# Substitutions in a nanobody against a Desulfuromonas cofactor biosynthesis protein

A leucine at the end of a target helix lay beneath the starting nanobody, met by side chains from both CDR1 and CDR2. The target was the dinitrogenase iron-molybdenum cofactor biosynthesis domain-containing protein of Desulfuromonas sp. Every structure and binding outcome here came from computational prediction, not measurement.

Target sequence: MKDTAQTETTYTNIAVPYYGSMARPGRGFESIYILASTCAETGIVEDTRIETWTGRSARELAAWLADKKVSGIIADGFSLALEKALNSLNIWSHQEAPGEVHDVIERHWRHMVKAA

Starting nanobody: EVQLVESGGGLVQAGGSLRLSCAASGFTFSDYAMYWYRQAPGKEREWVAAIAIDGWPIYADSVKGRFTISRDNSKNTVYLQMNSLKPEDTAVYYCNVKLPGSLGRGRDYWGQGTQVTVSS

The predicted pose of the binder on its target:
């Protein structure tokens, strides 16, 4: 019964830079992130928490996100160095207009559903 | 169907070594980073190491210098060489890949895990 069964996780994390609403990783890297635990099947946000990052490079940020089990990051912009580091670790990046974290994540999911 | 099958776990004395393997199928292995996580009883699953698409290895601080992640794209296999093992390394070790989902949401896939037990 369990010999070859794949263990499915119920939740995955989406990171949103926090800046009163949503921050962008412009010239520097934001140090505060909201991590939204989402159901992988439905996209519903089940929980959020705030985490602080203190590193200095795109690769360090990508590694930190990997440590937090983050599958994707939503922000109002990304440097090329950050996009490359994220892609090298299978972390997707999507640009969305700023807003409340829950609304930003919901808009993202609606856009992905419509594109399908 | 994505499948990840870990092997190589066992019982070992502190200071010993083990080599874990994860055989992957159901996706283009060379296009994706591969991850190792572990989960001790009563604790949350924690990241151990990752190997990026370009071969860049990344380690959690607790294992840096003792563990080595590697991959063989011709065998669709990722490895974790664990040296200088400590009792706190006791856990079920899981292979993981993060792939795009059917709705573009991304999804984690996990193997069944392999038990590593380090006795003092």
């Amino acid at each position: 019964m369990k010999d070859t069964a794949q263990t499915e996780t119920t939740y995955t994390n989406i990171a949103v830079p926090y800046y009163g609403s949503m921050a962008r990783p412009g010239r520097g890297f934001e140090s505060i992130y909201i991590l939204a635990s989402t159901c992988a099947e439905t996209g519903i946000v089940e929980d959020t928490r705030i985490e602080t990052w203190t590193g200095r490079s795109a690769r360090e940020l990508a590694a930190w996100l990997a440590d937090k089990k983050v599958s994707g990051i939503i922000a109002d912009g990304f440097s090329l160095a950050l996009e490359k580091a994220l892609n090298s670790l299978n972390i997707w990046s999507h640009q969305e207009a700023p807003g409340e974290v829950h609304d930003v994540i919901e808009r993202h999911w609606r856009h992905m559903v419509k594109a399908a | 169907e994505v499948q990840l099958v870990e092997s190589g776990g066992g019982l070992v004395q502190a200071g010993g070594s083990l080599r874990l393997s994860c055989a992957a199928s159901g996706f283009t292995f060379s296009d994706y980073a591969m991850y190792w996580y572990r989960q001790a009883p009563g604790k949350e699953r924690e990241w151990v190491a990752a190997i990026a698409i370009d071969g860049w290895p990344i380690y959690a601080d607790s294992v840096k210098g003792r563990f080595t992640i590697s991959r063989d794209n011709s065998k669709n296999t990722v490895y974790l060489q664990m040296n200088s093992l400590k009792p706190e390394d006791t856990a079920v070790y899981y292979c993981n890949v993060k792939l795009p989902g059917s709705l573009g949401r991304g999804r984690d896939y996990w193997g069944q895990g392999t038990q590593v037990t380090v006795s003092s």

Numbering runs sequentially along each chain, without an antibody scheme. All substitutions were made in the binder.

## 1. Positions 32, 53 and 106

The first variant changed Y to Q at position 32, I to L at 53 and G to Q at 106. Y32 had rested on target N90, I53 had packed against target S88 and shared a backbone hydrogen bond with it, and G106 had grazed target W92.

Judged against the starting design, the predicted hold was looser. No reliable pose emerged to separate the three effects, and the start remained the running best.

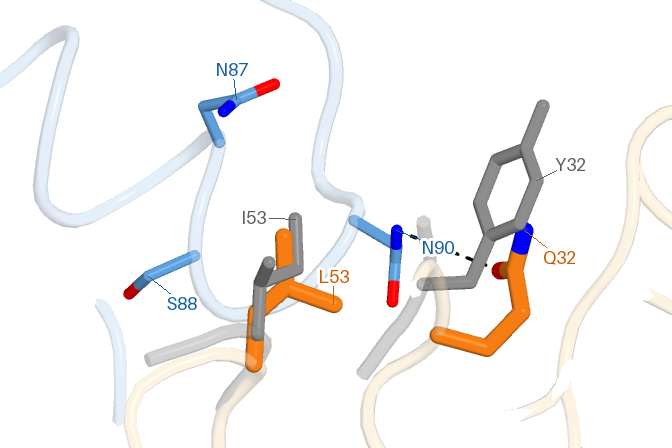
I to L at 53 and Y to Q at 32 near target N87, S88 and N90, with old side chains gray, new ones orange and target residues blue. Only one of the repeated predictions is pictured each time, with dashes for its possible hydrogen bonds; the text follows the consensus of the predictions, so the two can differ.

## 2. Positions 32 and 105

This variant changed Y to H at position 32 and R to K at 105. Y32 had lain against target N90, while R105 in CDR3 had touched target W109 and hydrogen-bonded to the backbone of target E41.

With both in place, the binder was predicted to bind worse, and they were dropped. The complex was too uncertain to show new contacts.

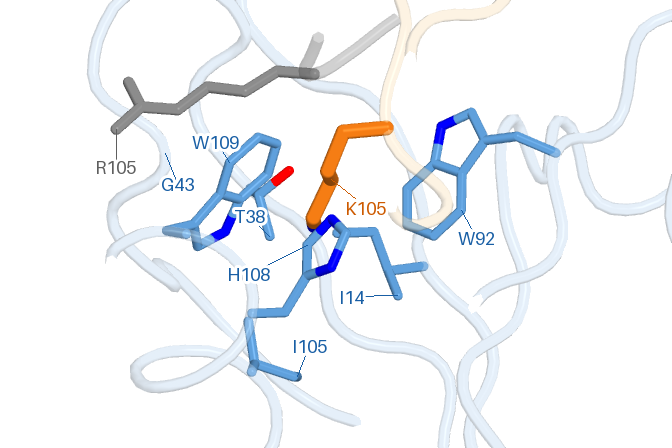
R to K at 105, laid onto the earlier pose, near target W92, H108 and W109.

## 3. Positions 32 and 105

Next came Y to R at position 32, again with R to K at 105, replacing the same partners of target N90, E41 and W109.

Expected affinity went down, with no dependable pose, and the start was retained. Losing the tyrosine ring may have hurt both variants, but their shared lysine could equally explain it.

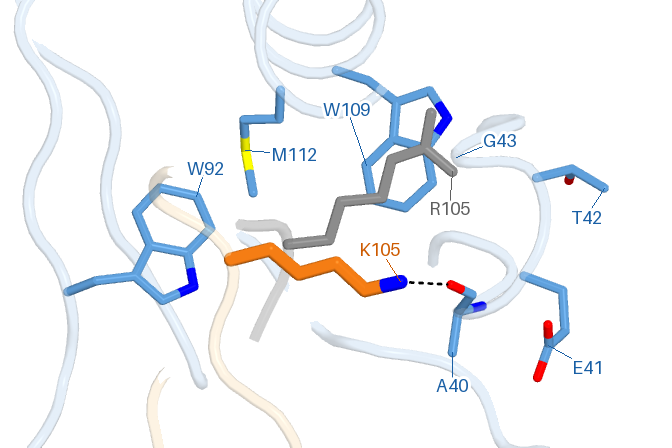
R to K at 105 near target E41, W92 and W109.

## 4. Positions 102 and 105

CDR3 took S to P at position 102 and R to G at 105. S102 had made no lasting contact; R105 had reached target E41 and W109.

The pair was computed to be favorable and became the running best. P102 found no steady partner and G105 only brushed target W92 and W109, while binder W56 gained packing on target A63. Proline restricts a backbone and glycine frees it, so a change in loop shape may have helped.

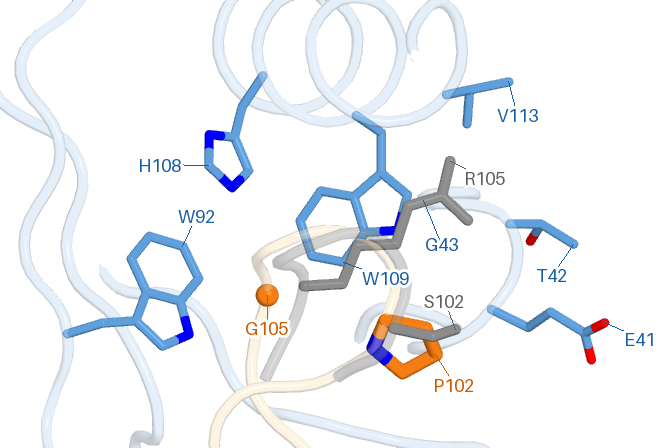
R to G at 105 and S to P at 102, with target E41, W92 and W109.

## 5. Positions 31, 98 and 100

The substitutions were D to S at position 31, K to F at 98 and P to L at 100. Of the old residues, only K98 had held a steady contact, a backbone hydrogen bond with target N90.

Against the running best, the modelled hold was firmer, and all three were carried forward. In a shifted pose, S31 made a backbone hydrogen bond to target N90, F98 lay across target K69, V70 and S71, and L100 met target S71, N90 and W92.

Target K69 gained hydrogen bonds with binder Y37 and N96 and a salt bridge with binder D108. Binder Y35 and R45 lost their hydrogen bonds, and W56 left target A63. Enclosing the lysine, with a ring alongside and polar groups at its tip, plausibly outweighed those losses, though no single substitution could be credited.

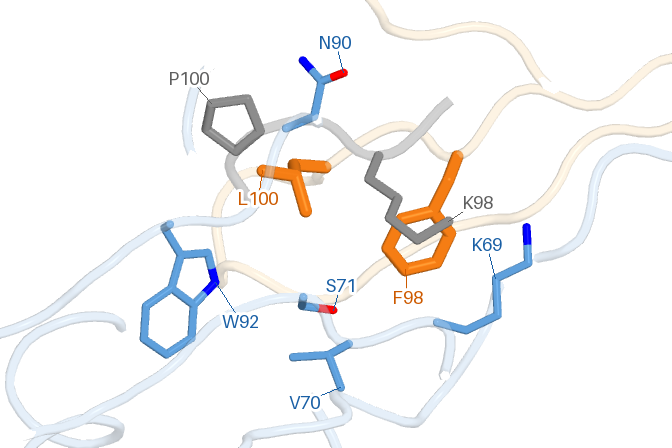
K to F at 98 and P to L at 100, with target K69, V70, S71, N90 and W92.

## 6. Positions 54 and 108

This variant changed D to Y at position 54 and D to K at 108. D54 had skimmed target R59 and S88, and D108 had formed the salt bridge with target K69.

The binder was predicted to bind far worse, and neither was kept. No trustworthy pose formed. Repulsion between the two lysines was a likely contributor, though the bulky tyrosine could also have interfered.

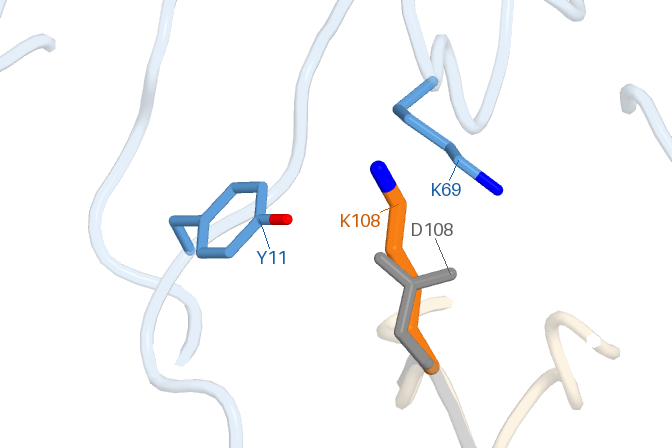
D to K at 108, laid onto the earlier pose, beside target Y11 and K69.

## 7. Positions 56 and 105

W to F at position 56 came with G to R at 105. W56 had covered target R59 and L89; G105 had lightly touched target Y11, T12 and S71.

Predicted affinity fell, and the pair was set aside. F56 kept only target R59, R105 reached target A40, and binder L100 lost target W92. The smaller ring's shorter reach was one possible cause.

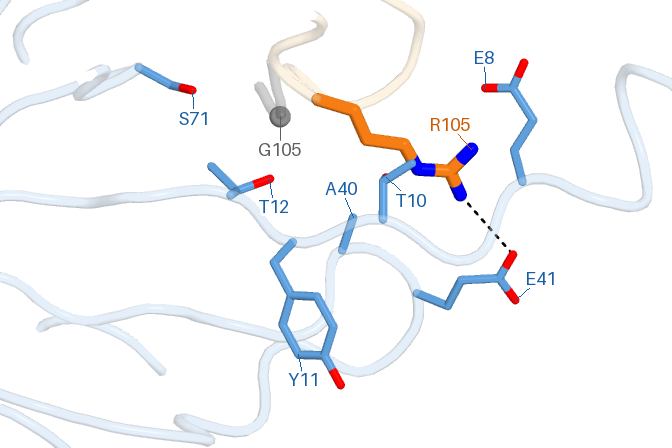
G to R at 105 near target Y11, T12, A40 and S71.

## 8. Positions 32, 104 and 109

The variant combined Y to H at position 32, G to D at 104 and Y to E at 109. The tyrosines had touched target N90 and Q6 respectively, and G104 had made a backbone hydrogen bond to target W92.

The combination was computed to be strongly unfavorable and was discarded. Without a credible pose, the cost of losing tyrosines could not be separated from that of adding acids to CDR3.

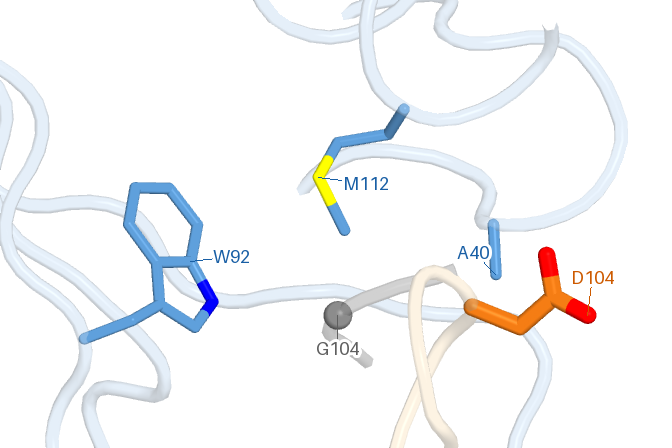
G to D at 104, laid onto the earlier pose, near target A40, W92 and M112.

## 9. Position 104

G to A at position 104 added a methyl group to the residue whose backbone bonded to target W92.

Compared with the running best, the predicted grip loosened, so glycine stayed. A104 kept the bond and packed against target W92, H108 and M112, but binder F98 lost target K69 and binder L100 lost target S71. The methyl may have nudged the loop away from more useful contacts.

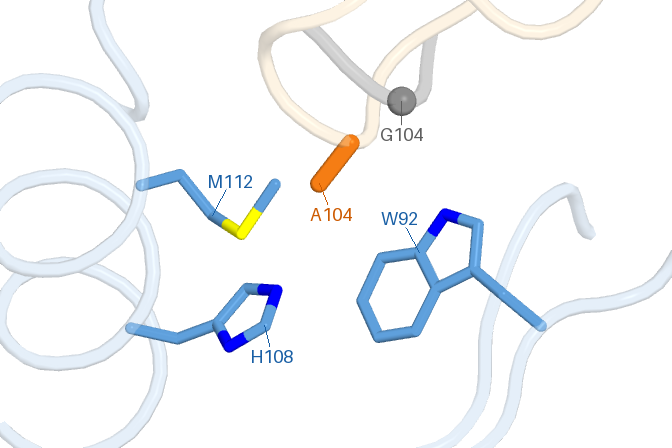
G to A at 104 with target W92, H108 and M112.

## 10. Position 108

D to L at position 108 replaced the aspartate that had packed against target K69 and paired with its charge.

With leucine in place, the binder was expected to bind better, and this became the running best. L108 still lay against target K69 and formed a backbone-to-backbone hydrogen bond with target T9, while binder Y109 gained packing on target E8. Closer pairing with that strand apparently compensated for the salt bridge.

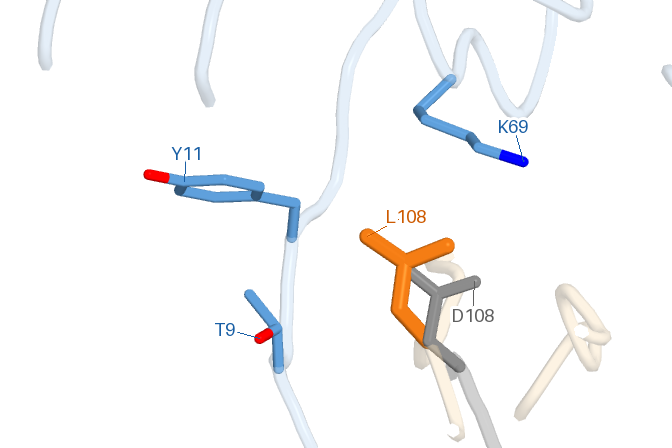
D to L at 108 with target T9, Y11 and K69.

## 11. Positions 54 and 106

This variant changed D to Q at position 54 and G to V at 106. In the running best, D54 had a salt bridge with target R59, and G106 paired with the backbone of target Y11.

Computed affinity dropped sharply, and both were rejected. The pose was unresolved. A branched valine might have crowded the strand pairing, and the lost charge might have added to the cost.

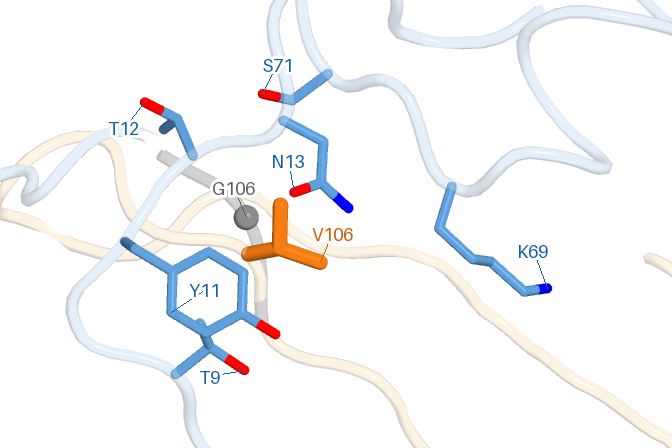
G to V at 106 near target Y11, T12 and S71.

## 12. Positions 35 and 58

Y to E at position 35 accompanied I to M at 58. Y35 had sat on target A66, and I58 on target A63 and L89.

The pair was predicted to be highly unfavorable and went no further. No reliable placement emerged, but a carboxylate would probably suit this nonpolar patch poorly. The methionine's share was unknown.

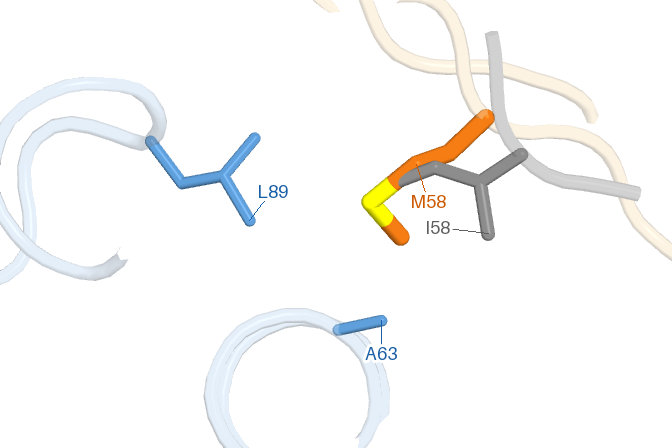
I to M at 58 with target A63 and L89.

## 13. Positions 98, 104 and 109

CDR3 received F to L at position 98, G to S at 104 and Y to H at 109. F98 had spanned target K69 to S71, G104 had made backbone hydrogen bonds to target S71 and W92, and Y109 had packed and hydrogen-bonded with target E8.

The modelled hold was far looser, so the running best stood. New contacts were uncertain. Serine may have disturbed the loop as alanine seemed to, with the loss of the F98 ring possibly compounding it.

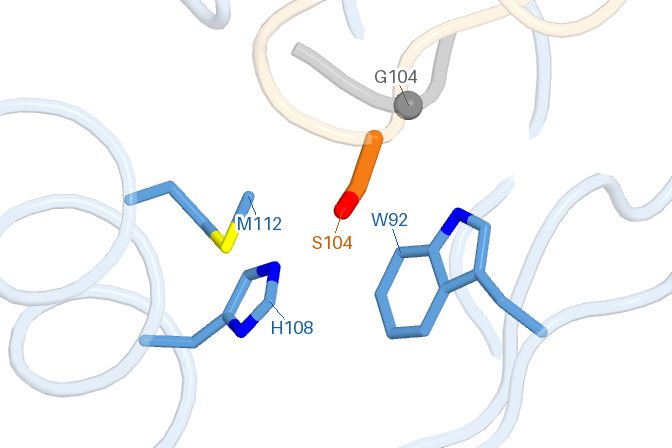
G to S at 104 near target W92, H108 and M112.

## 14. Positions 57 and 108

This variant changed P to T at position 57 and L to D at 108. P57 had lacked a steady partner; L108 had contacted target K69 and the backbone of target T9.

The binder was predicted to bind better, and both were carried forward. T57 made no lasting contact, while D108 regained its salt bridge with target K69 and paired with the backbone of target E8. Binder Y37 and D54 gained hydrogen bonds to target D67 and S88 respectively, and W56 reached target A85. Binder D54 lost its salt bridge to target R59, I58 left target L89, and G104 lost its bond to target S71.

The result differed from variant 5 only by T57, which may have acted indirectly through CDR2. The contacts did not explain why opposite exchanges at 108 both accompanied gains.

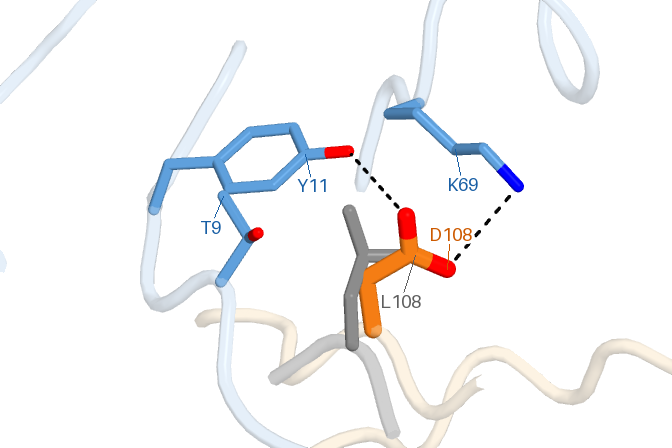
L to D at 108 with target T9, Y11 and K69.

## 15. Positions 32 and 106

Y to R at position 32 came with G to P at 106. Y32 had rested on target N90, and the G106 backbone had bonded to target Y11 and S71.

Expected affinity fell steeply, and the pair was dropped. There was no dependable pose. Proline lacks an amide hydrogen and could have broken the strand pairing, although the arginine was also suspect.

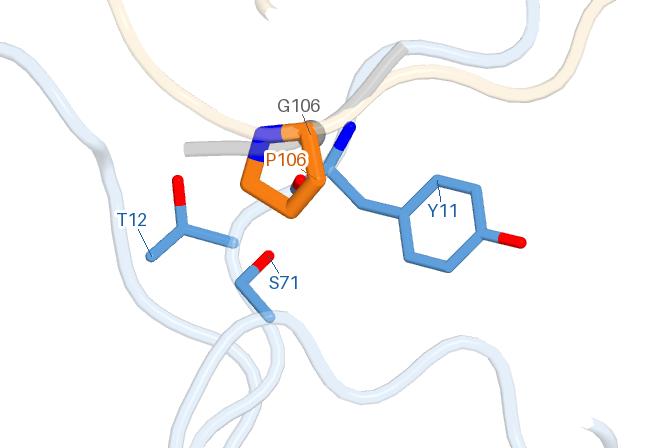
G to P at 106, laid onto the earlier pose, beside target Y11, T12 and S71.

## 16. Position 105

G to R at position 105 was made alone, where glycine had grazed target Y11, T12 and S71.

The substitution had essentially no predicted effect, and glycine was retained. R105 touched target T10 and A40 and formed a salt bridge with target E41. However, binder L100 lost target W92, G104 traded its bond to that residue for one to target S71, and binder R107 left target T10. Gains and losses seemed to cancel.

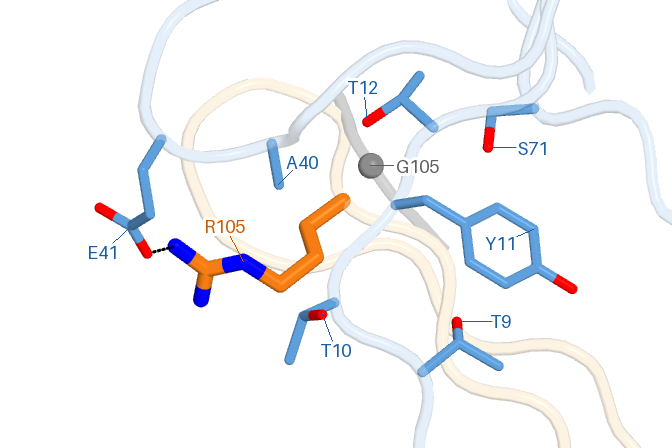
G to R at 105 with target T10, A40 and E41.

## 17. Position 109

Y to F at position 109 removed the hydroxyl from a ring that had only skimmed target T7 and E8.

The computed hold was neither firmer nor looser, leaving the running best unchanged. F109 settled against target E8, suggesting that the hydroxyl contributed little in this pose.

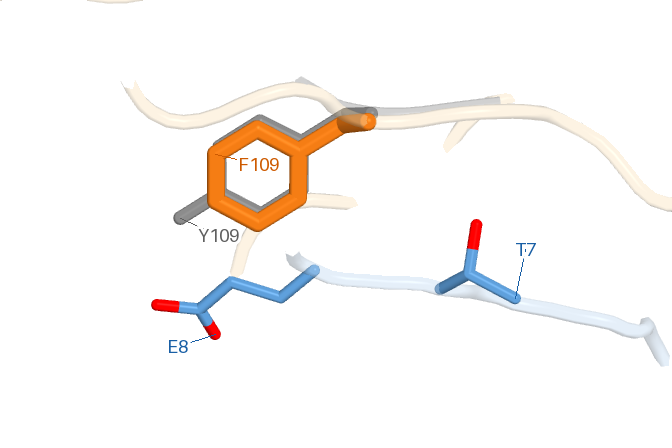
Y to F at 109 with target T7 and E8.

## 18. Position 56

W to F at position 56 was made alone. The tryptophan had stretched across target R59, A85, S88 and L89.

With phenylalanine there, the binder was predicted to bind worse, so tryptophan stayed. F56 retained only target R59, binder D54 lost its bond to target S88, and I58 left target E60, while backbone hydrogen bonds shifted in CDR3. The larger indole was probably needed to bridge the two helices, which would also account for variant 7.

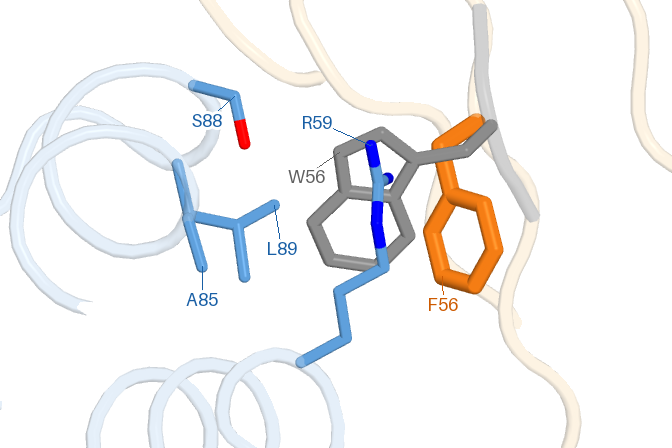
W to F at 56 with target R59, A85, S88 and L89.

## The overall best and what the target favors

Variant 14 was the overall best, with a confidently modelled interface and far better predicted binding than the start. It carried the new residues S31, T57, F98, L100, P102 and G105.

Final nanobody: EVQLVESGGGLVQAGGSLRLSCAASGFTFSSYAMYWYRQAPGKEREWVAAIAIDGWTIYADSVKGRFTISRDNSKNTVYLQMNSLKPEDTAVYYCNVFLLGPLGGGRDYWGQGTQVTVSS

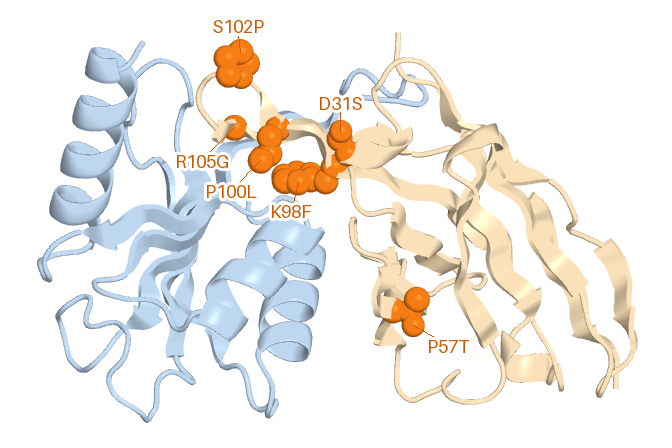
The final complex, with the target pale blue, the binder pale orange and side chains that differ from the start as orange spheres.

The predictions favored surrounding target K69 with binder rings at F98 and W110 and polar partners at Y37 and N96. Aspartate or leucine served at binder position 108, and nonpolar L100 reached toward target W92. At the target's helices, they favored the broad ring of binder W56, accompanied by Y35 and I58, while binder residues 31 to 33 and 52 to 54 held target S88 to N90. Glycine suited binder positions 104 and 106, where the backbone made the bonds. Arginine at 105 and phenylalanine at 109 were tolerated in the final design.

The clearest substitutions to avoid were a smaller ring at 56 and even a methyl at 104. On evidence from combined substitutions only, the predictions also disfavored replacing binder Y32 or D54, an acid at 35, lysine at 108, and larger or more rigid residues at 106.